Mutating a minibinder against NusG

The target was transcription termination/antitermination protein NusG.

Target sequence: MTAQSIDNILSSSEKNVKQWYVVHTASGAEKRIKEDMLRKIAKQNMTHFFEDILIPVFGVSEVKRGKNVKVEKKLMPSYILIKMNMTDKSWHLVKNISGVTGFLGSKTTPKALTESEIQNIFNNLEAEAKEAKNSKLYEVGEIVTVTDGPFETFMGTVEEIDQEKNRLKVSVAIFGKATPIELNFNQVKKND

Starting binder, 64 residues: SDDDDEEEEEFISEMVRGALLLSKQGFDLDDIRDAMREQRNKQKNPKIRKRYSKVLRRLREAEQ

A model of the two together, with the target as the first chain:
């Protein structure tokens, strides 16, 4: 018998450590699947195998009917993140939920992720969401009020948006002439 | 029609983005594609099955 048998024993003692896994699901069913999973975990007395079930989402602002509203967008549709102790029993509980395709990984083995690896996924997705949110704050043709600088209180029309630098070109009437000025997003407010 | 095209493009781009992000985290892209094919095969609506096929095609193109 070999070092392989000893390694298997050590791996068995590590089975009690909860790690993050990615589960592929039918798109649009993520909330139902999470609810079904929580019910089955409780019904089968398996709460000690599971720590968290996350559906990756982020908030964005969208203009609907002339108003800015906040909506949740899925960062990774068709995926659920589960922090769990991986055993044959817990694997089967998850795999058998209607709408679950299975665990993702390499070949036949689910891939475990550390907390820091999961955090990196969320950080990357959140950074993309912040970039999109900032670039949708204003629209060309929108009337804004200057809140800072030498033209404070003036009203103007947004002519151009530099989304990379968070700057606006705003046309302001100065002595009866439309004069373009450049402003930062924090130097204006919506005139709704 | 135009709403369907916009909805379709959103579906495709979001699914491709998620798959590529997982691939960067060390997940096997072949496993991801296999899971998507399994879900496609379970779809009763041929419009949705077609969307999954377009996702798989775009993933192949992005890999190149």
């Amino acid at each position: 018998m070999t070092a392989q048998s000893i390694d298997n024993i050590l791996s068995s003692s590590e089975k009690n450590v909860k790690q993050w896994y990615v589960v592929h699901t039918a798109s649009g069913a993520e909330k139902r699947i999470k609810e079904d999973m929580l019910r089955k975990i409780a019904k089968q007395n398996m709460t000690h195998f599971f720590e968290d079930i996350l559906i990756p989402v982020f908030g964005v602002s969208e203009v609907k009917r002339g108003k800015n509203v906040k909506v949740e967008k899925k960062l990774m549709p068709s995926y659920i993140l589960i922090k769990m102790n991986m055993t044959d029993k817990s694997w089967h509980l998850v795999k058998n939920i209607s709408g679950v395709t299975g665990f993702l990984g390499s070949k036949t083995t689910p891939k475990a992720l550390t907390e820091s690896e999961i955090q990196n996924i969320f950080n990357n997705l959140e950074a993309e969401a912040k970039e999109a949110k900032n670039s949708k704050l204003y629209e060309v043709g929108e009337i804004v009020t200057v809140t800072d600088g030498p033209f404070e209180t003036f009203m103007g029309t947004v002519e151009e948006i530099d989304q990379e630098k968070n700057r606006l070109k705003v046309s302001v009437a100065i002595f009866g002439k439309a004069t373009p000025i450049e402003l930062n997003f924090n130097q204006v407010k919506k005139n709704d | 029609s135009d709403d369907d095209d916009e909805e379709e493009e959103e579906f495709i781009s979001e699914m491709v983005r998620g798959a590529l992000l997982l691939s960067k985290q060390g997940f096997d892209l072949d496993d991801i594609r296999d899971a998507m094919r399994e879900q496609r095969n379970k779809q009763k609506n041929p419009k949705i099955r077609k969307r999954y096929s377009k996702v798989l095609r775009r993933l192949r193109e992005a890999e190149q």

All structures and changes in binding described here came from computation, not from experiment.

Round 1. E38D was predicted to bind worse than the starting design. E38, in the binder's second helix, rested against target T101, and aspartate kept that contact, while binder R17 gained a hydrogen bond to the backbone of target K74. Aspartate carries the same charge with one methylene less, so the shorter reach may have mattered, but the contacts did not explain the loss. The starting design remained the incumbent.

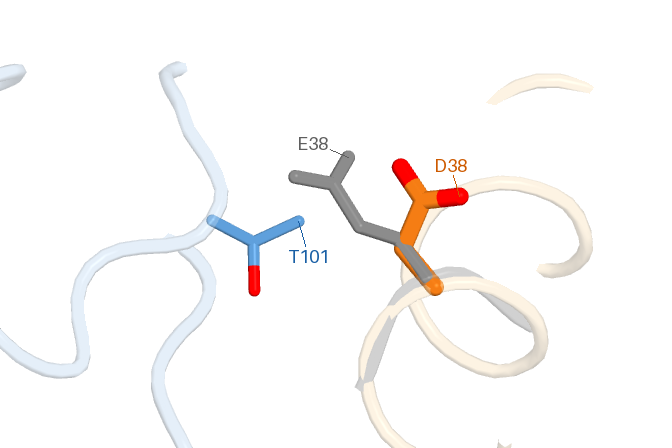
E38D beside target T101, with the old side chain in gray, the new one in orange and the target in blue. Each close-up shows one of several predicted models, with close polar atoms joined by dashes; a bond that most other predictions lack is treated as absent in the text.

Round 2. E10R left predicted binding about the same. In the binder's first helix, E10 had formed a salt bridge with target K73, and arginine put a positive charge near that lysine instead. Trading attraction for repulsion might be expected to hurt, so this pairing probably contributed little, as is common for salt bridges exposed to water. The mutation was not kept.

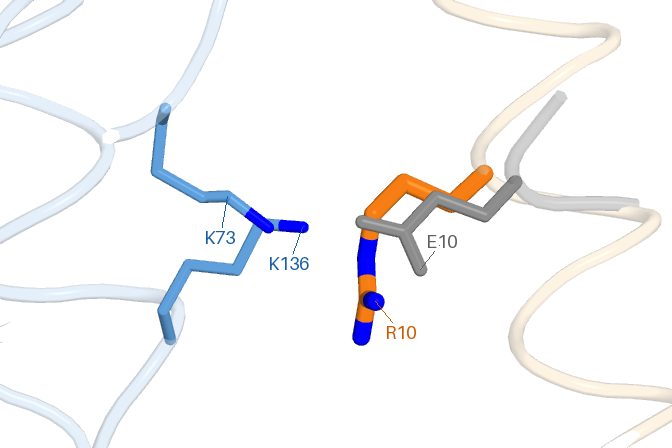
E10R with target K73 and K136.

Round 3. Q25D+G26D+F27E gave a large predicted loss. These positions run from the end of the binder's first helix into the following loop. Q25 had touched target I121, G26 had grazed target K111, and F27 had nestled among target V22, L104, G105, K111 and L113. The variant could not be placed reliably on the target and was dropped. Putting a carboxylate where an aromatic ring had covered a largely hydrophobic patch was a plausible cause, although the three mutations could not be judged separately.

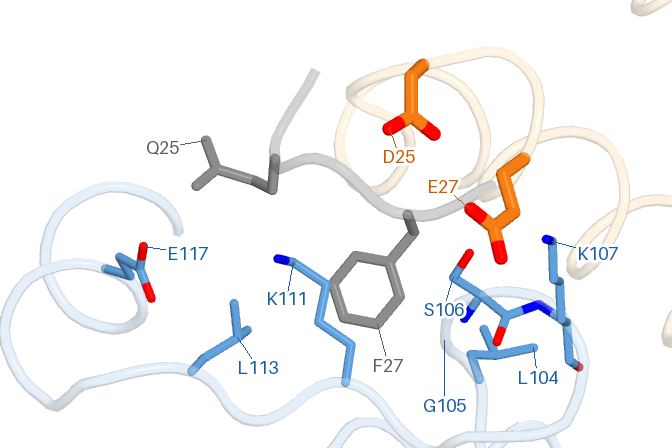
F27E and Q25D overlaid on the incumbent's pose, near target L104, G105, K111, L113 and E117.

Round 4. With G26Y, the modelled interface was about as good as before. Where the loop glycine had only brushed target K111, the new residue made a backbone hydrogen bond to it and lay against target L113, E117 and I121. Elsewhere, binder L22 lost contact with target V22, binder Q25 left target I121, and the backbone hydrogen bond between binder D28 and target G105 disappeared. The gains and losses seem to have cancelled, and the incumbent stayed.

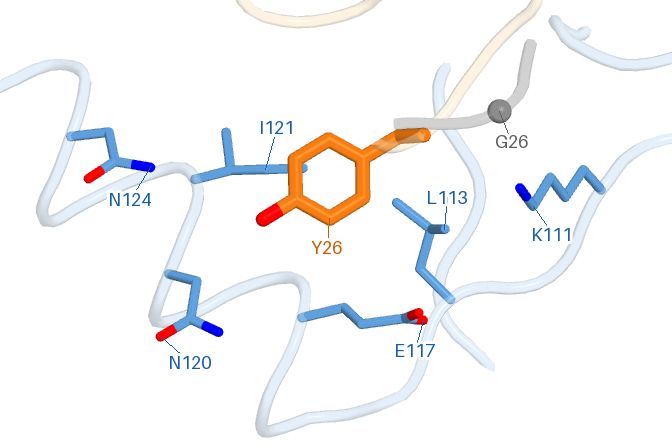
G26Y with target K111, L113, E117 and I121.

Round 5. E14W was predicted to bind better. The glutamate, in the binder's first helix, had touched only target P77, whereas tryptophan spread across target L75, P77, E128 and A129. Contacts also appeared between binder F11 and target P77, binder L21 and target I121, and binder I32 and target L104, though binder R17 lost its hydrogen bond to the backbone of target L75. The broad indole ring probably covered this mostly nonpolar surface better than a charged side chain could. E14W was carried forward in the new incumbent.

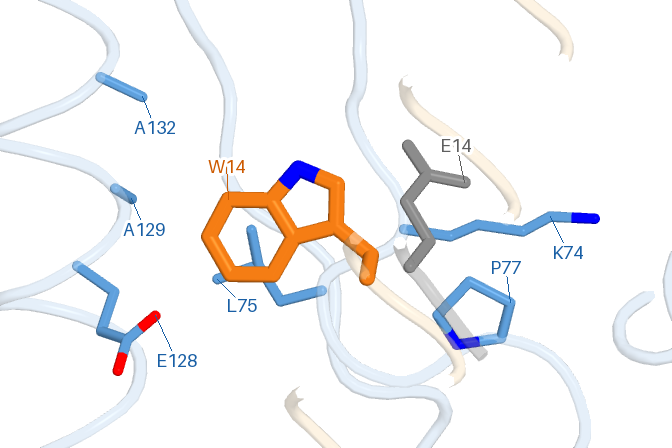
E14W among target L75, P77, E128, A129 and A132.

Round 6. Q39M was disfavored by the calculation. From the binder's second helix, Q39 had fitted against target H24, T25, A26 and T101, hydrogen bonding to T101 and to the backbone of target G99. Methionine touched target A26, G99 and T101 but made neither hydrogen bond. The two side chains are similar in size, which suggested that this site rewarded the polar amide as well as the filling of space. Glutamine was retained.

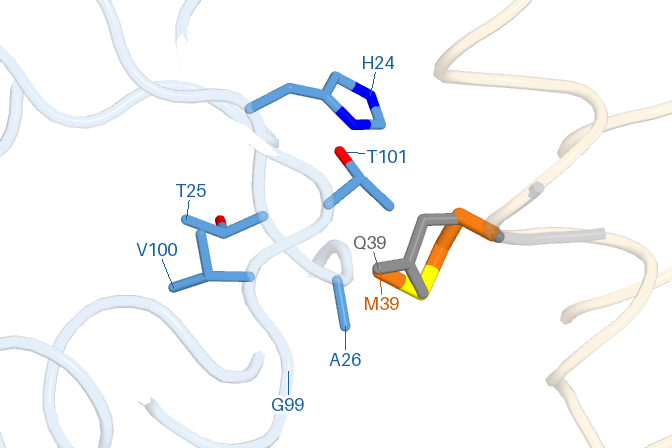
Q39M with target H24, T25, A26, G99 and T101.

Round 7. With L21F, the modelled interface deteriorated. Leucine and phenylalanine reached the same target residues from the first helix: I121, N124 and L125. Around them, binder W14 exchanged target E128 for F58 and binder M15 picked up target S78, while binder F11 lost target P77 and binder D31 lost a hydrogen bond to the backbone of target T108. The larger, stiffer ring found no new partner and may have nudged the binder out of its earlier fit. Leucine stayed.

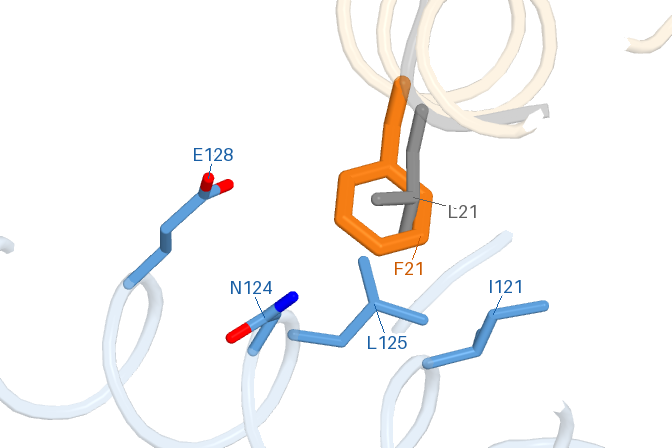
L21F beside target I121, N124, L125 and E128.

Round 8. A35V brought a predicted loss. Alanine, in the binder's second helix, had sat against target H24 and T101, and valine kept both while also reaching target L104. However, binder D31 gave up hydrogen bonds to the target backbone at K107 and T108 for one at G105, and binder Q39 lost contact with target T25. A beta-branched side chain may have been too bulky for this close approach, and valine also suits a helix less well than alanine. The mutation was discarded.

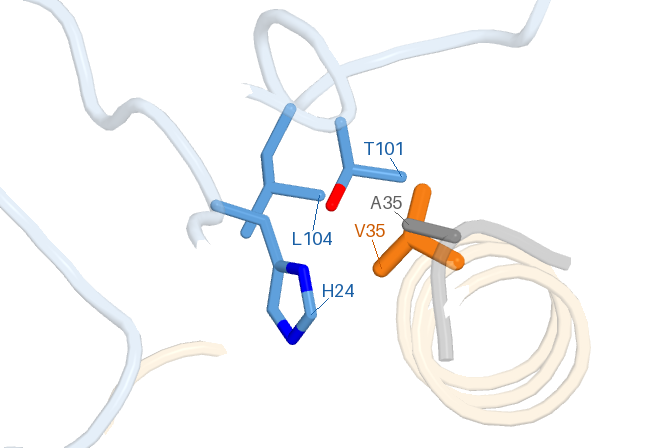
A35V with target H24, T101 and L104.

Round 9. F27Y+D31N+M36D produced a large predicted gain. In the binder's loop, Y27 kept the ring's contacts with target V22, L104, G105, K111 and L113 and added a hydrogen bond to the K111 backbone. In the second helix, N31 bonded to the backbone of target G105, where D31 had bonded to that of K107 and T108. Binder D36 formed a hydrogen bond with target H24, which methionine had scarcely reached. Adding well-placed polar interactions while preserving the hydrophobic ones probably helped, but no single mutation could be given the credit. All three joined E14W in the incumbent.

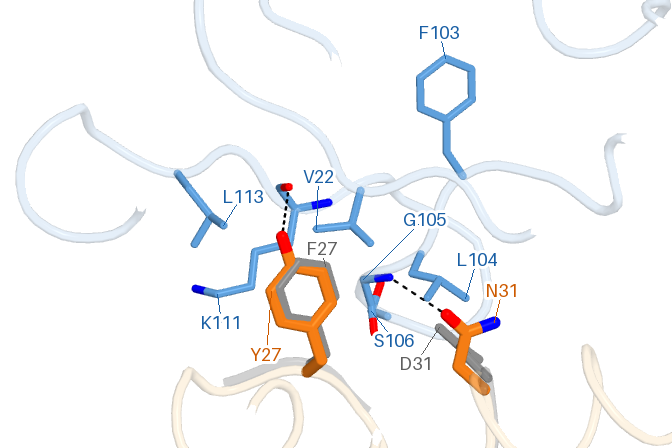
F27Y and D31N with target V22, L104, G105, K111 and L113.

Round 10. V16F+I32P+A35G was predicted to bind far worse. V16, in the binder's first helix, had contacted target E164. In the second helix, I32 had leaned on target L104, and A35 on target H24 and T101. No dependable binding arrangement emerged for the variant, which was set aside. Proline interrupts helical hydrogen bonding and glycine loosens a helix, so damage to the second helix was a reasonable guess, though the extra bulk of F16 could also have contributed.

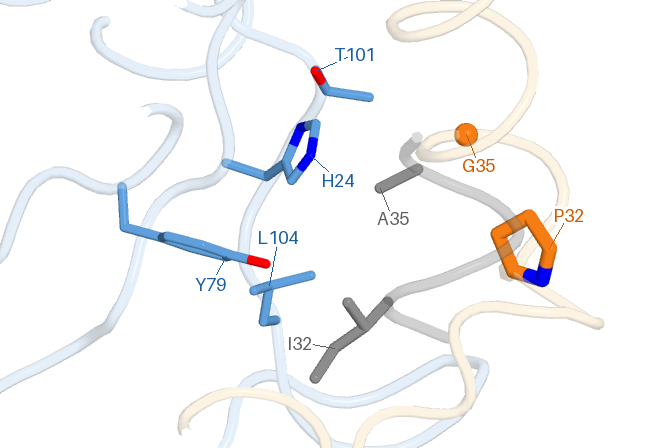
A35G and I32P superimposed on the incumbent's pose, with target H24, Y79, T101 and L104.

Round 11. The calculation strongly disfavored W14H+L22K+D28R. Along the binder's first helix, W14 had covered target L75, P77, E128, A129 and A132, and L22 had met target V22, M76 and Y79. In the loop, binder D28 had shared a backbone-to-backbone hydrogen bond with target G105. The variant's position was too uncertain to assign new contacts. A smaller ring at 14, a charge facing hydrophobic residues at 22 and a charge reversal at 28 could each have done harm. None was kept.

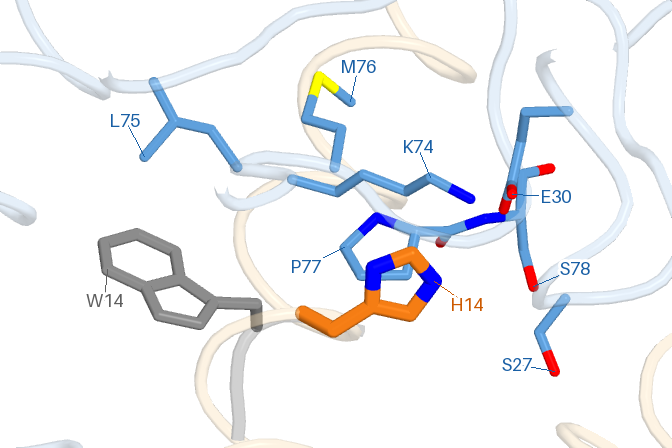
W14H overlaid on the incumbent's pose, near target K74, L75, M76, P77 and S78.

Round 12. K42R made no appreciable difference to predicted binding. The lysine, in the binder's second helix, had no consistent partner on the target. Arginine reached the backbone of target V100 with a hydrogen bond but also came close to the positive charge of target K95. Those effects may have offset each other, or the position may simply have been too peripheral to matter. The incumbent was unchanged.

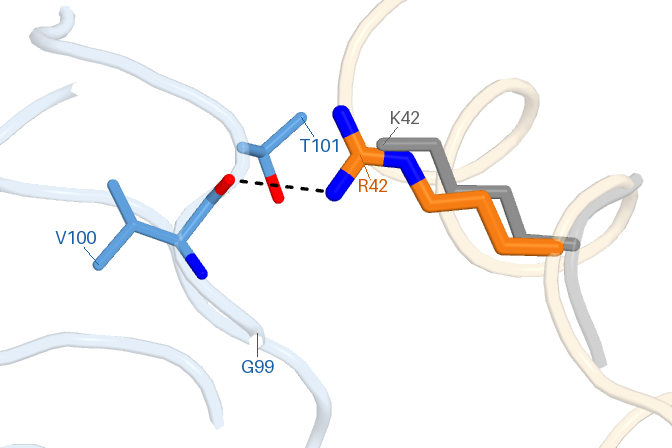
K42R beside target G99, V100 and T101.

Round 13. Q39R made the modelled interface deteriorate sharply. Arginine still hydrogen bonded to target T101 and touched target H24 and A26, but it lacked glutamine's contact with target T25 and its hydrogen bond to the backbone of target G99. Methionine had lost those same interactions in round 6. Together, the two results suggested a site matched to the length and hydrogen-bonding pattern of a neutral amide, with little tolerance for a long, charged group. Q39 stayed.

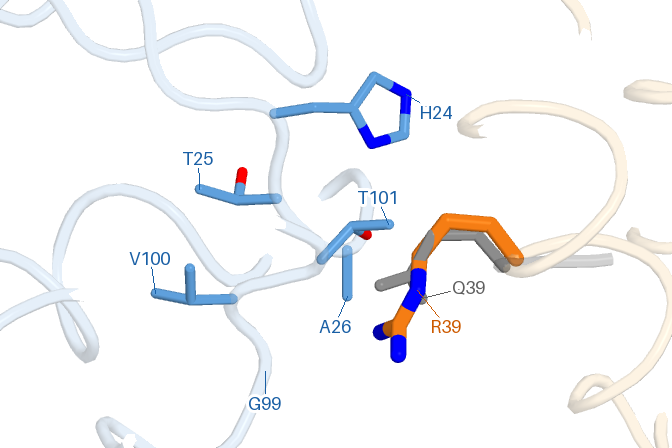
Q39R among target H24, T25, A26, G99 and T101.

Round 14. M15Y+R17K+D36Y led to a large predicted loss. In the binder's first helix, M15 had lain against target S27 and P77, and R17 had hydrogen bonded to the backbone of target Q163. In the second, D36 had bonded to target H24. The variant gave no trustworthy docked structure and was not taken further. Two bulky tyrosines might have crowded the interface, and the hydrogen bonds might have been lost, but the individual effects remained unknown.

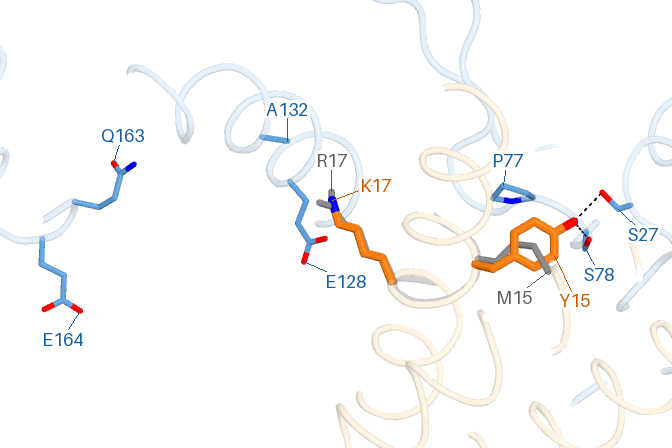
M15Y and R17K with target S27, P77, S78, Q163 and E164.

Round 15. R58K was essentially neutral in the calculation. R58, in the binder's third helix, had formed a salt bridge with target E164, whereas the shorter lysine made no lasting contact. As in round 2, a salt bridge disappeared at little predicted cost, suggesting that it carried little of the interface. Arginine was retained.

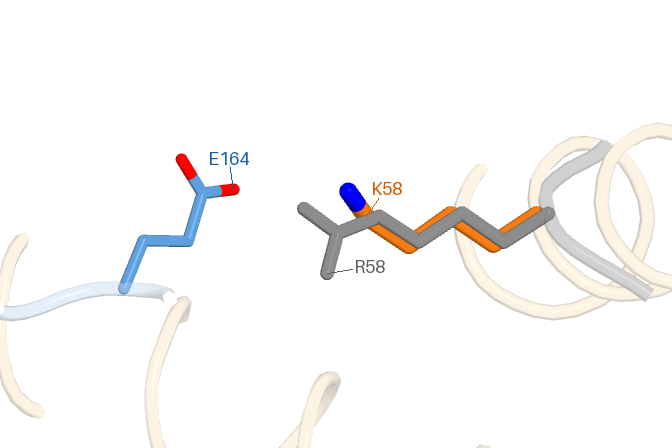
R58K with target E164.

Round 16. Q25M+Y27S+A35N was predicted to bind much worse. Binder M25 kept glutamine's contact with target I121 and added target E117, and binder N35 touched target H24 and T101 as alanine had. Binder S27, however, only skimmed target L104 and K111, giving up the tyrosine's broad coverage and its hydrogen bond. Binder D28 also lost its backbone bond to target G105, although binder L22 gained target L104. Removal of the ring was the likeliest cause and would agree with round 3, but neither round isolated it, and enlarging A35 had already been disfavored in round 8. The incumbent stood.

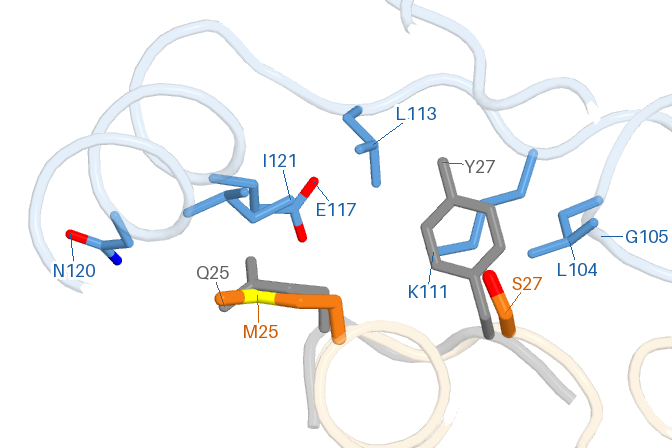
Y27S and Q25M with target L104, K111, L113, E117 and I121.

The best design overall was the one from round 9, carrying E14W+F27Y+D31N+M36D. It was predicted to bind far better than the starting design, and its interface was modelled with confidence.

Final sequence: SDDDDEEEEEFISWMVRGALLLSKQGYDLDNIRDADREQRNKQKNPKIRKRYSKVLRRLREAEQ

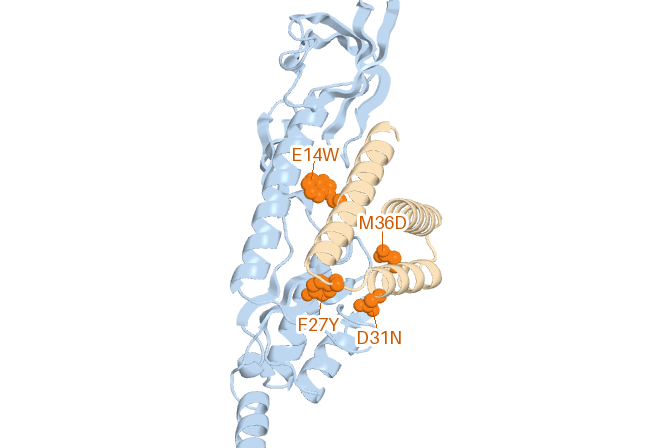
The whole final complex, with the target in pale blue, the binder in pale orange and the side chains changed by E14W+F27Y+D31N+M36D as orange spheres.

Against NusG, the predictions favored a binder with two aromatic anchors: tryptophan at position 14 over target L75, P77 and A129, and a ring at 27 against target V22, L104 and L113. Only the first was tested alone. Between them, binder L21 and L22 supplied aliphatic contacts, with leucine preferred to phenylalanine at 21.

Along the binder's second helix, the calculations favored a small alanine at 35 and a glutamine at 39 that could hydrogen bond to both target T101 and the G99 backbone. Binder Y27, N31 and D36 were favored as a set, bonding respectively to the target's K111 backbone, G105 backbone and H24. The salt bridges from binder positions 10 and 58 appeared to matter little.

The predictions argued against enlarging binder residues 21 or 35, shortening E38 or replacing the amide at 39. Less directly, since these mutations came in groups, they also argued against shrinking the aromatic anchors, placing charges at 22 or 27, crowding 15 and 36 with large rings, or putting proline and glycine into the second helix.